# A minibinder for a Vibrio epimerase/dehydratase

How does a small protein hold on to a surface where greasy patches lie among arginines, lysines and exposed backbone? It must cover the nonpolar parts while giving the polar groups partners to replace the water they lose. That is the problem posed by this site on an NAD-dependent epimerase/dehydratase family protein from Vibrio, and our candidate is a 73-residue minibinder. Every structure and binding effect here is predicted by computation, and none is measured.

The target sequence: MKIVVVGGGWLGLPLAKHLKGLGHIVAVTKTTQEGCLLLEKQGYHSFALSLGKDLNEEQKEAFETFSPDIIIGCFPPGLRAKKPANYVENWSQLSKLAHTVKAQKVIMISTSGVYPTLAEKMYECRELASQPHDSKQNLLSKGELEVINGGVPYSILRCSGLIGPNRHPARFAPRLKAISDKAPANMVHLDDVIAAIVFMLENGTNQIFNVTTPETVSKYEFYRRATGLYHEPFSMPAPVHTPDKQIMADKLVNTGFTFKYPHIFEALDALGDK

The starting binder: DDDDFDFESYSFMSKADDAYMYALSNGFLPLANVIYAKMKNGEDLSSSDLVKLVKKYADPNSEGFIDLLIMIA

Predicted structure:
Amino acid sequence: MKIVVVGGGWLGLPLAKHLKGLGHIVAVTKTTQEGCLLLEKQGYHSFALSLGKDLNEEQKEAFETFSPDIIIGCFPPGLRAKKPANYVENWSQLSKLAHTVKAQKVIMISTSGVYPTLAEKMYECRELASQPHDSKQNLLSKGELEVINGGVPYSILRCSGLIGPNRHPARFAPRLKAISDKAPANMVHLDDVIAAIVFMLENGTNQIFNVTTPETVSKYEFYRRATGLYHEPFSMPAPVHTPDKQIMADKLVNTGFTFKYPHIFEALDALGDK
Amino acid sequence: DDDDFDFESYSFMSKADDAYMYALSNGFLPLANVIYAKMKNGEDLSSSDLVKLVKKYADPNSEGFIDLLIMIA
Repeated sequence: MKIVVVGGGWLGLPLAKHLKGLGHIVAVTKTTQEGCLLLEKQGYHSFALSLGKDLNEEQKEAFETFSPDIIIGCFPPGLRAKKPANYVENWSQLSKLAHTVKAQKVIMISTSGVYPTLAEKMYECRELASQPHDSKQNLLSKGELEVINGGVPYSILRCSGLIGPNRHPARFAPRLKAISDKAPANMVHLDDVIAAIVFMLENGTNQIFNVTTPETVSKYEFYRRATGLYHEPFSMPAPVHTPDKQIMADKLVNTGFTFKYPHIFEALDALGDK
Repeated sequence: DDDDFDFESYSFMSKADDAYMYALSNGFLPLANVIYAKMKNGEDLSSSDLVKLVKKYADPNSEGFIDLLIMIA
């Protein structure tokens, strides 16, 4: 199949490499021509695509010329940026491009951040319309609605916190002000996210899935194990006891997906010390 | 505010976050420090900004230099 990976970063590059290894025709987008040239020197097909106010006719023509069967959006919402994120508009534009080229499917990498901060089990069937109108949850769910209403078959993957190469949680543990022993660690390994995306090439049409390690522990135990594996001086603060949500992977597993790392300690141990 | 890196929110990481994490993980400490300071000050770092910082603060002969540029550019 012809597949475009929108956003050739930490997730998008290893995803594109994997899809090429499976025999697909893959293009990767960057927002700059310099990024495209770097990718081409590494043997990737690349073209510029700057969603938002900088999307121009040349970029649209490049997208249409490639004529992807599958479009995978791997770009972050930018919620911490000083300038307001155009996340909803970016997904609106990408959905329109997908409709224009008559793509077979849009795969959206979304986030478990759509769920409220409540000590409950979070399933995909949960109603999100009652969330506060000014919340990040509302912004993120509106991005999903652009895909749902885009007129193209879709799969939406609500990924929890991603771990993988160059994202070892031990490197961030010292910067956490409080770590709860009553809140679950909602995390998933990069390999399982890539595998879930590949699974959606032939499954899960017009459905939403949580993508999170099925068996987990508290955040406190998660960071305790991560820092214990890291070979740096281990110093955990006293835990707090604030409960929080658990993201449930039951739907994805029941659809036939098999996690490479079904327990979060297996995912952590796969990272080693880097 | 930005001092509260919640690792679970890393499904939303920006290119600046990825550059920072890469630099930290691969021993590009001057680069990691500059990126962290700019993010803490509320600066929005574009791909072009990050490429300039990498070229200024990382040794181009270091293992991982090209991979970092490819990831952020």

The binder's N-terminal loop lies against target Thr111, Phe172 and Met187. Its first helix runs past target Asn166, Arg167 and Arg175, and its fourth meets target Trp10 and Leu38. Each round mutates the baseline, the best design so far.

## The loop and the first helix

Q: Suppose we can afford only variants that improve binding. Does S14W/Y20Q qualify?

A: It doesn't; predicted binding goes down. Binder Ser14, in the loop, only grazes target Pro76, while tryptophan reaches target Arg80 and Ala81. In helix 1, however, Tyr20 lies against target Arg175 and hydrogen-bonds to it, and glutamine hardly makes contact. Aromatic rings pair well with arginine, so losing this one may be the cost, though the round cannot separate the two mutations. The starting design remains the baseline.

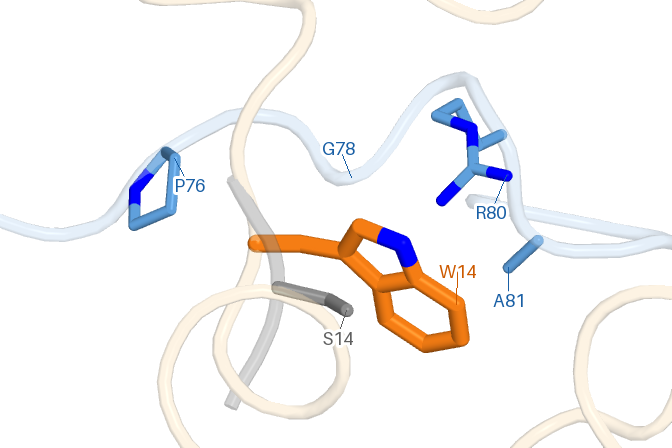
S14W, with the old side chain in gray, the new one in orange, and target Pro76, Arg80 and Ala81 in blue. Each close-up shows one of several predicted models, with close polar atoms joined by dashes; some don't hold up in repeat predictions, and the text doesn't count them.

Q: Which word fits the binding of F12A/N26K, stronger or weaker?

A: Weaker, by prediction. Binder Phe12 only brushes target Pro76 and Pro77, and alanine there makes a backbone hydrogen bond to target Arg80. In helix 1, Asn26 hydrogen-bonds to target Asn166 and Lys274, and lysine makes neither bond. A positive charge may be unwelcome beside another lysine, or alanine may be too small for its nonpolar surroundings. Neither mutation is kept.

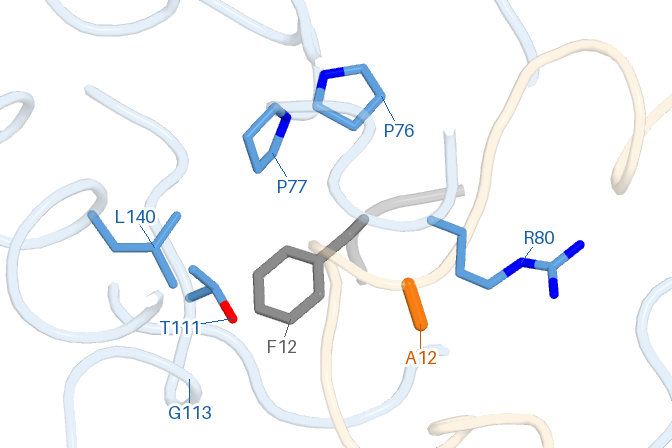
F12A beside target Pro76, Pro77, Arg80 and Thr111.

## The C-terminal end and its partners

Q: Which way does affinity move with D18E/A73Q?

A: Downward, in the model. In helix 1, Glu18 preserves the salt bridge that Asp18 makes with target Arg167. At the binder's tip, Gln73 turns a glancing contact into hydrogen bonds with target Thr31 and Thr32 and packing against Glu34 and Gly35. But nearby binder Met71 loses its hold on target Trp10 and Lys30. The new bonds may come at the price of a well-seated neighbor, and we drop the pair.

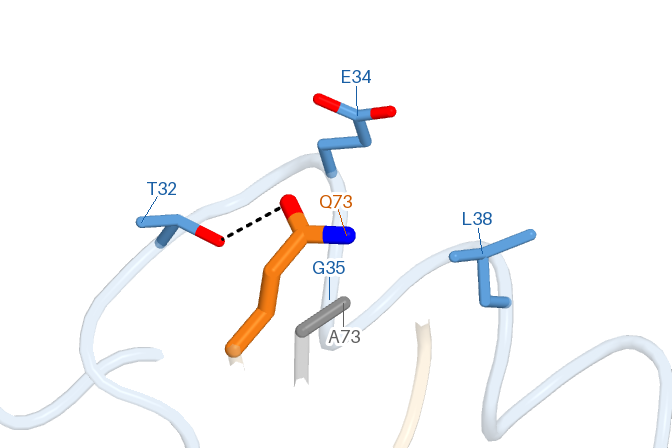
A73Q with target Thr32, Glu34, Gly35 and Leu38.

Q: Is binding impaired by L24W/M71Y?

A: Yes, and the predicted loss is large. Binder Trp24, in helix 1, leans on target Arg171, which leucine scarcely reaches. In helix 4, Met71 fits against target Gly9 and Trp10 while its backbone hydrogen-bonds to Lys30. Tyrosine packs against and hydrogen-bonds to Trp10 but gives up the other contacts. A rigid ring may not fit where flexible methionine does, although the bulky tryptophan could share the blame. Both are discarded.

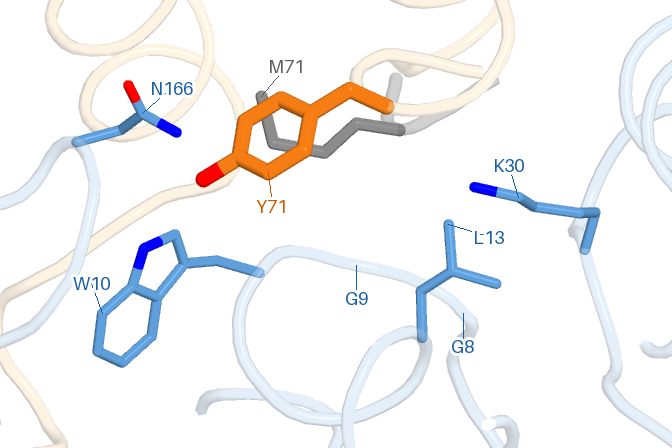
M71Y among target Gly9, Trp10, Leu13 and Lys30.

Q: Should we consider F12V/I70L a downgrade from the baseline?

A: No, it is predicted to be a lateral move. Binder Val12 settles against target Pro77 and Thr111. In helix 4, Leu70 retains isoleucine's contacts with target Lys30, Leu38, Leu39 and Gln42 but lets go of Leu13. Both swaps keep nonpolar side chains on largely nonpolar surfaces, so they may be harmless or may offset each other. The baseline stands.

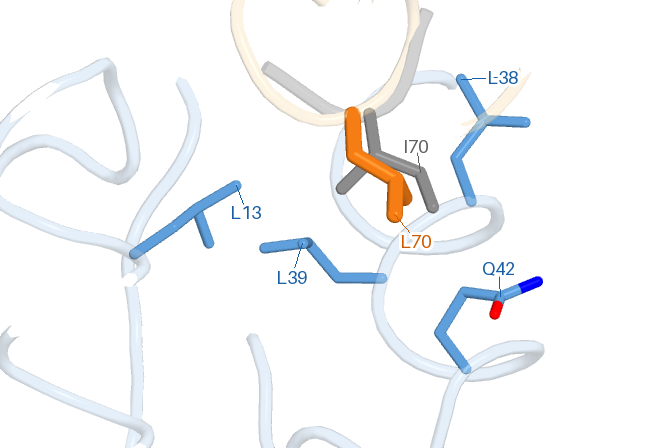
I70L facing target Leu13, Leu38, Leu39 and Gln42.

## The middle of the interface and its outer edges

Q: What happens to binding if we go with M21L?

A: Predicted binding is roughly unchanged. Binder Met21, in helix 1, spans target Arg167 and Phe172, whereas the shorter leucine rests only on Phe172. Covering that aromatic ring seems to be enough. With nothing gained, methionine stays.

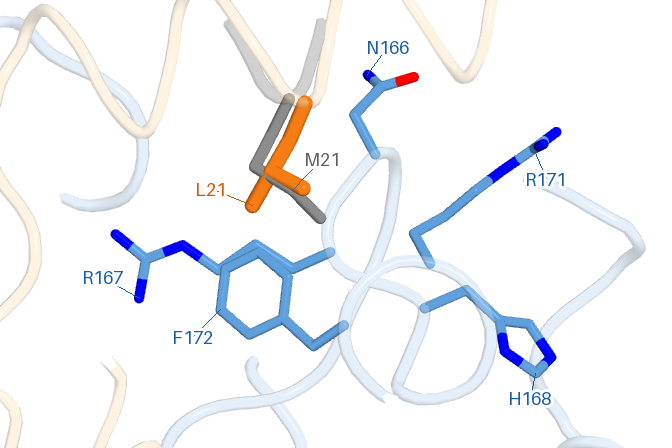
M21L near target Arg167, Arg171 and Phe172.

Q: If only improvements earn a place, does F12L/K55R qualify?

A: It qualifies; predicted binding goes up. Where binder Phe12 merely skims the surface, leucine nestles among target Leu11, Cys74, Phe75, Pro76 and Ile109. In helix 3, Arg55 keeps the salt bridge that lysine makes with target Glu34. The new hydrophobic packing is the likelier explanation, since leucine may enter a pocket that a flat ring fits poorly and that alanine and valine are too short to fill. Neither mutation is tested alone, however. Both enter the baseline.

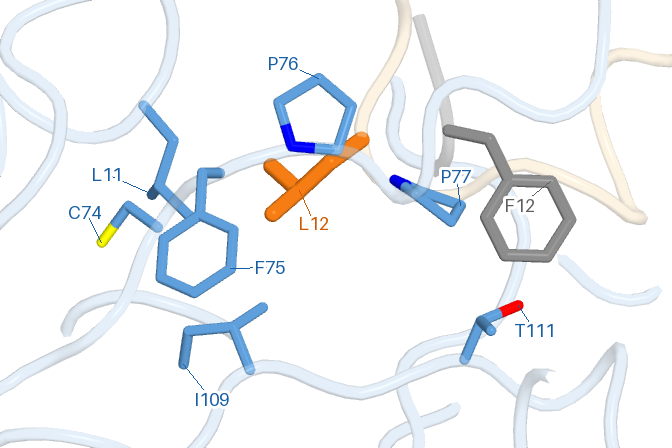
F12L with target Leu11, Cys74, Phe75, Pro76 and Ile109.

Q: Stronger or weaker: which describes E8L/L24F?

A: Weaker, the prediction says. In the loop, binder Glu8 rests on target Asn186, and leucine moves over to target Arg167, Pro169 and Met187. Binder Phe24 adds target Phe172 to leucine's contact with Arg171, but binder Phe5 loses Phe172 and Met21 loses Arg171. The larger ring may displace its neighbors, and removing an acid may hurt on so basic a surface. We keep neither.

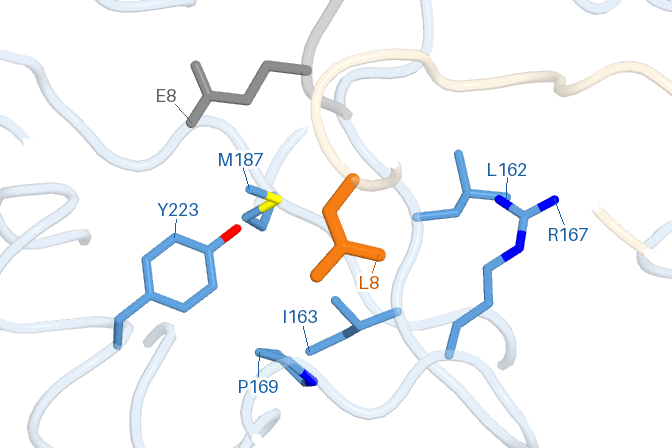
E8L near target Arg167, Pro169 and Met187, with the old binder laid onto the new pose.

Q: In which direction does Y22M move affinity?

A: Downward, as computed. Tyrosine and methionine at this helix 1 position both lie against target Asn166, but with methionine, binder Asn26 loses its hydrogen bond to that residue. A flat ring may support the asparagine's amide better than a flexible chain can. Tyr22 stays.

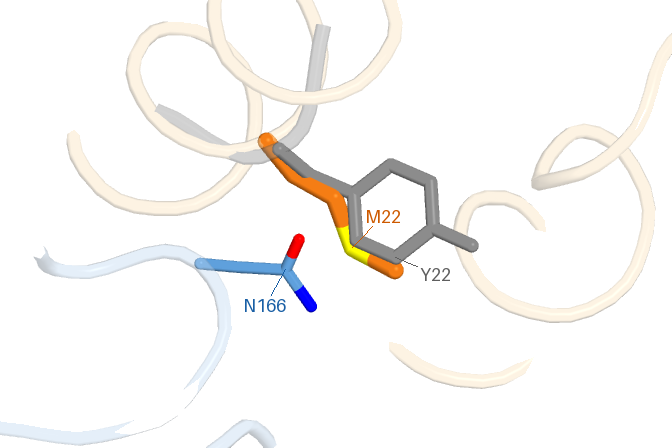
Y22M next to target Asn166.

Q: Does S9N impair binding?

A: No, predicted binding is preserved. Binder Ser9 is a loop residue in faint contact with target Lys136, and with asparagine its backbone hydrogen-bonds to target Thr111. Meanwhile binder Phe5 slips off target Arg175, and Ile70 off target Leu39. The small gain and losses may cancel, and the baseline is unchanged.

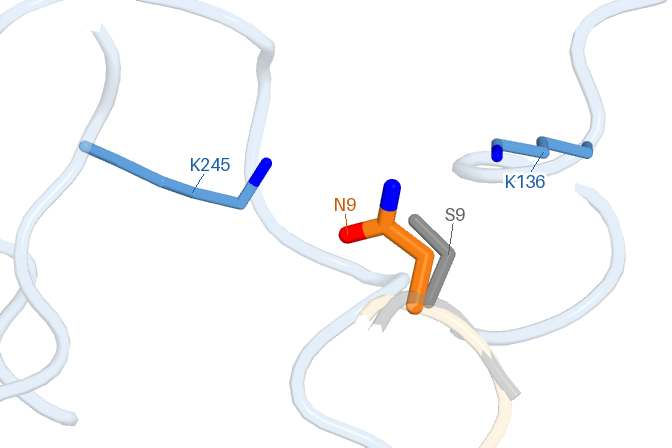
S9N with target Lys136 and Lys245.

Q: Would Y22F/D44V count as a downgrade?

A: No, the model makes it essentially a sideways step. Binder Phe22 sits on target Asn166 just as tyrosine does, which suggests that the ring matters more than the hydroxyl. In this baseline, the binder's loop residue Asp44 only skirts target Ala81 and Lys83, and valine makes no lasting contact, so there seems little to lose. The pair is not adopted.

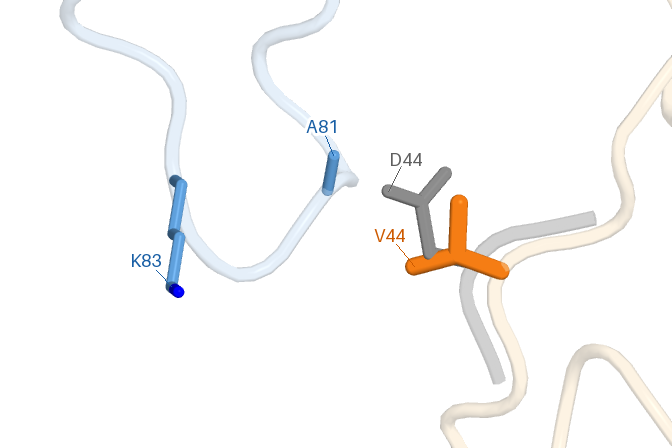
D44V near target Ala81 and Lys83.

## The N-terminal loop and the helices behind it

Q: What becomes of binding with F7M?

A: Very little changes in the prediction. Methionine covers the same target residues as binder Phe7, namely Pro169, Phe172 and Met187. This nonpolar patch apparently does not require an aromatic partner. The baseline holds.

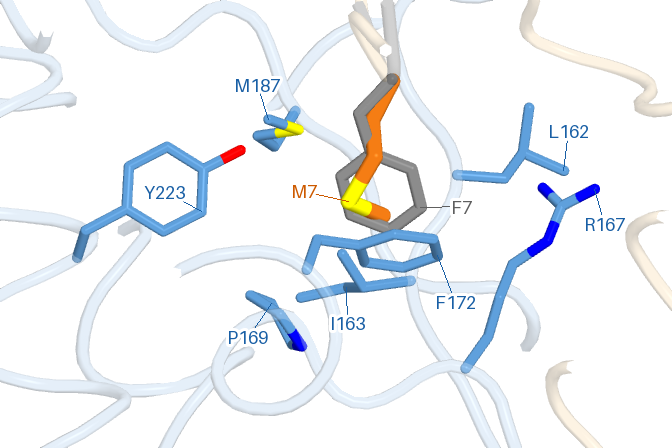
F7M against target Pro169, Phe172 and Met187.

Q: On a budget that covers only gains, does S11A/S25E make the cut?

A: It doesn't; predicted binding is flat. Binder Ala11 keeps serine's backbone hydrogen bond to target Arg167 and tucks against Thr111 and Cys159. In helix 1, Glu25 still lies on target Asn166 and adds a hydrogen bond to its backbone, while binder Asn26 loses its bond to target Lys274. An exposed hydrogen bond competes with water, which may be why these exchanges amount to little. Neither mutation goes forward.

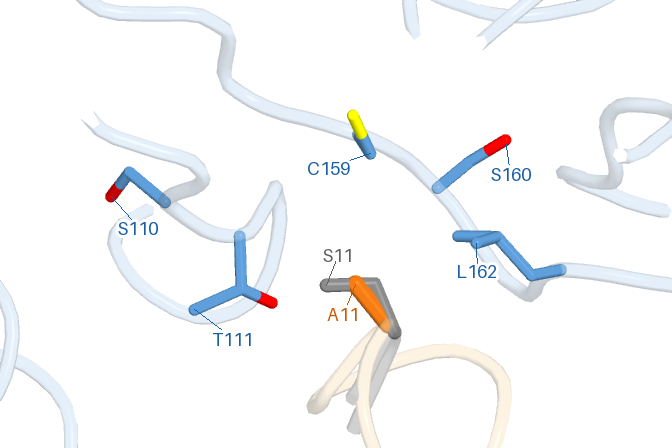
S11A among target Ser110, Thr111, Cys159 and Ser160.

Q: Is the binding of M21L/M39E stronger or weaker?

A: Neither; it is predicted to be about equal. Binder Leu21 again holds target Phe172, this time giving up methionine's contact with Arg171. In helix 2, Glu39 stays at the fringe of target Arg80, as methionine does. An opposite charge nearby is no guarantee of a salt bridge, and none forms. We keep the baseline.

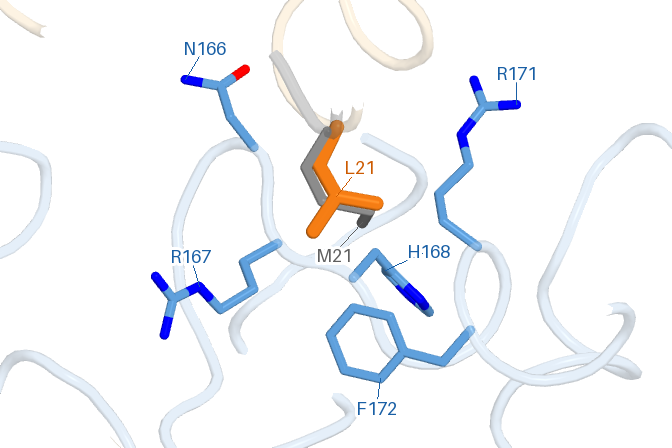
M21L beside target Arg171 and Phe172.

Q: Where does F7P take the affinity?

A: Upward, according to the model. Proline at binder position 7 keeps target Phe172 but surrenders Pro169 and Met187. The gains appear elsewhere: the backbone of binder Glu8 hydrogen-bonds to target Ser112, and binder Asp17 forms a salt bridge with target Arg175. Binder Asn26 loses its bond to target Lys274. Since methionine preserves the old packing without benefit, proline probably helps by restricting the backbone and setting the loop in a favorable shape. F7P joins the baseline.

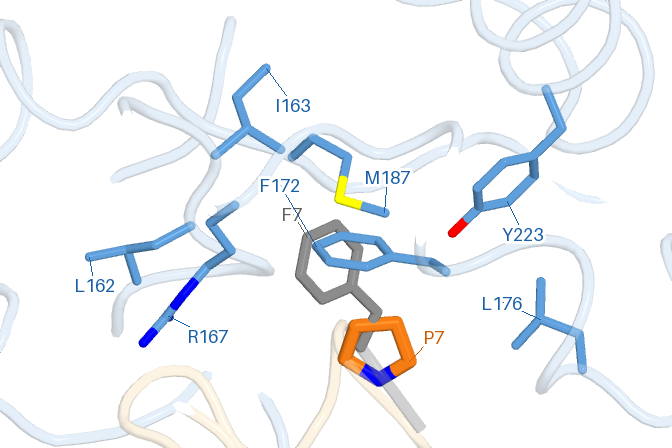
F7P with target Phe172, Leu176 and Met187.

Q: Does binding suffer with S9N/Y22M?

A: Yes, it is predicted to be impaired. Binder Asn9 keeps the backbone hydrogen bond that serine now makes to target Thr111 and adds bonds to Gly113 and Lys245. Its neighbor Glu8 trades target Asn186 for Gly161 and Lys219. Binder Met22 still touches target Asn166, so its contacts reveal little. The earlier single mutations nevertheless point to the missing ring, because Y22M lowers predicted binding and S9N does not. Both are left out.

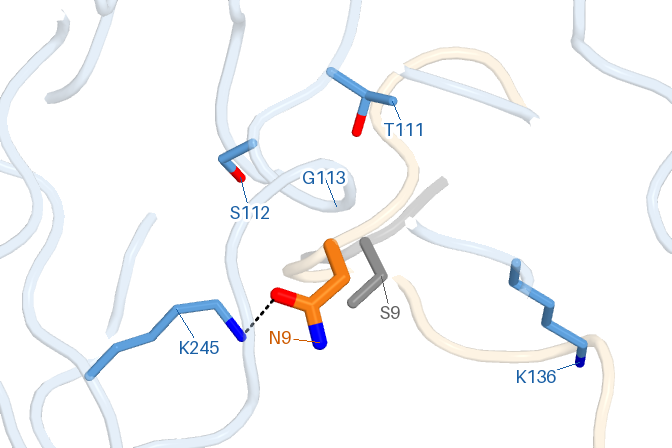
S9N alongside target Thr111, Gly113 and Lys245.

Q: Is S9N/M39L a step down from the baseline?

A: No, it is about level in the prediction. Binder Asn9 again reaches target Gly113 and Lys245, and Glu8 again exchanges its hydrogen bond to target Asn186 for one to Gly161. Binder residue 39 stays peripheral, shifting from the edge of target Arg175 to that of Arg80. The loop seems to swap comparable contacts, which strengthens the case against Y22M in the previous round. The baseline stays.

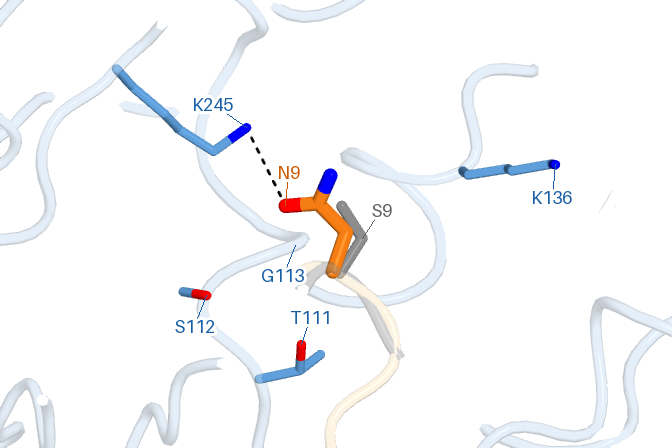
S9N near target Thr111, Ser112, Gly113 and Lys245.

## What this target wants

The best design carries F7P/F12L/K55R. It is predicted to bind better than the start, and its interface is modelled with confidence.

Its sequence: DDDDFDPESYSLMSKADDAYMYALSNGFLPLANVIYAKMKNGEDLSSSDLVKLVRKYADPNSEGFIDLLIMIA

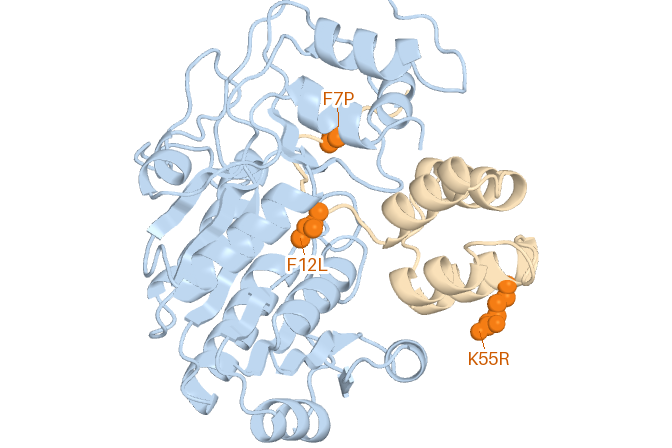
The final complex, with the target in pale blue, the binder in pale orange and the side chains that differ from the start as orange spheres.

The predictions favor a well-shaped N-terminal loop, with proline at binder position 7 against target Phe172 and leucine at 12 in the pocket around target Phe75 and Ile109. Small polar residues at binder positions 9 and 11 hydrogen-bond to target Thr111, although alanine appears tolerable at 11.

Acidic side chains match the target's basic surface. In the final model, binder Glu8 pairs with target Lys219, Asp17 with Arg80 and Arg175, and Asp18 with Arg167. Binder Arg55 supplies the opposite charge for target Glu34.

Along helix 1, the predictions favor an aromatic ring at 22 and asparagine at 26 beside target Asn166, methionine or leucine at 21 on target Phe172, and tyrosine at 20 on target Arg175. At the far end, binder Ile70 and Met71 provide aliphatic packing around target Trp10 and Leu39, with backbone hydrogen bonds to Lys30.

The clearest thing to avoid is methionine in place of the binder's ring at 22. Aromatics at 24 or 71, leucine at 8, lysine at 26 and glutamine at 20 or 73 are also suspect, though each is seen only in a pair. Across these rounds, the predictions favor a snug fit that leaves neighboring contacts in place over added bulk or extra hydrogen bonds at the rim.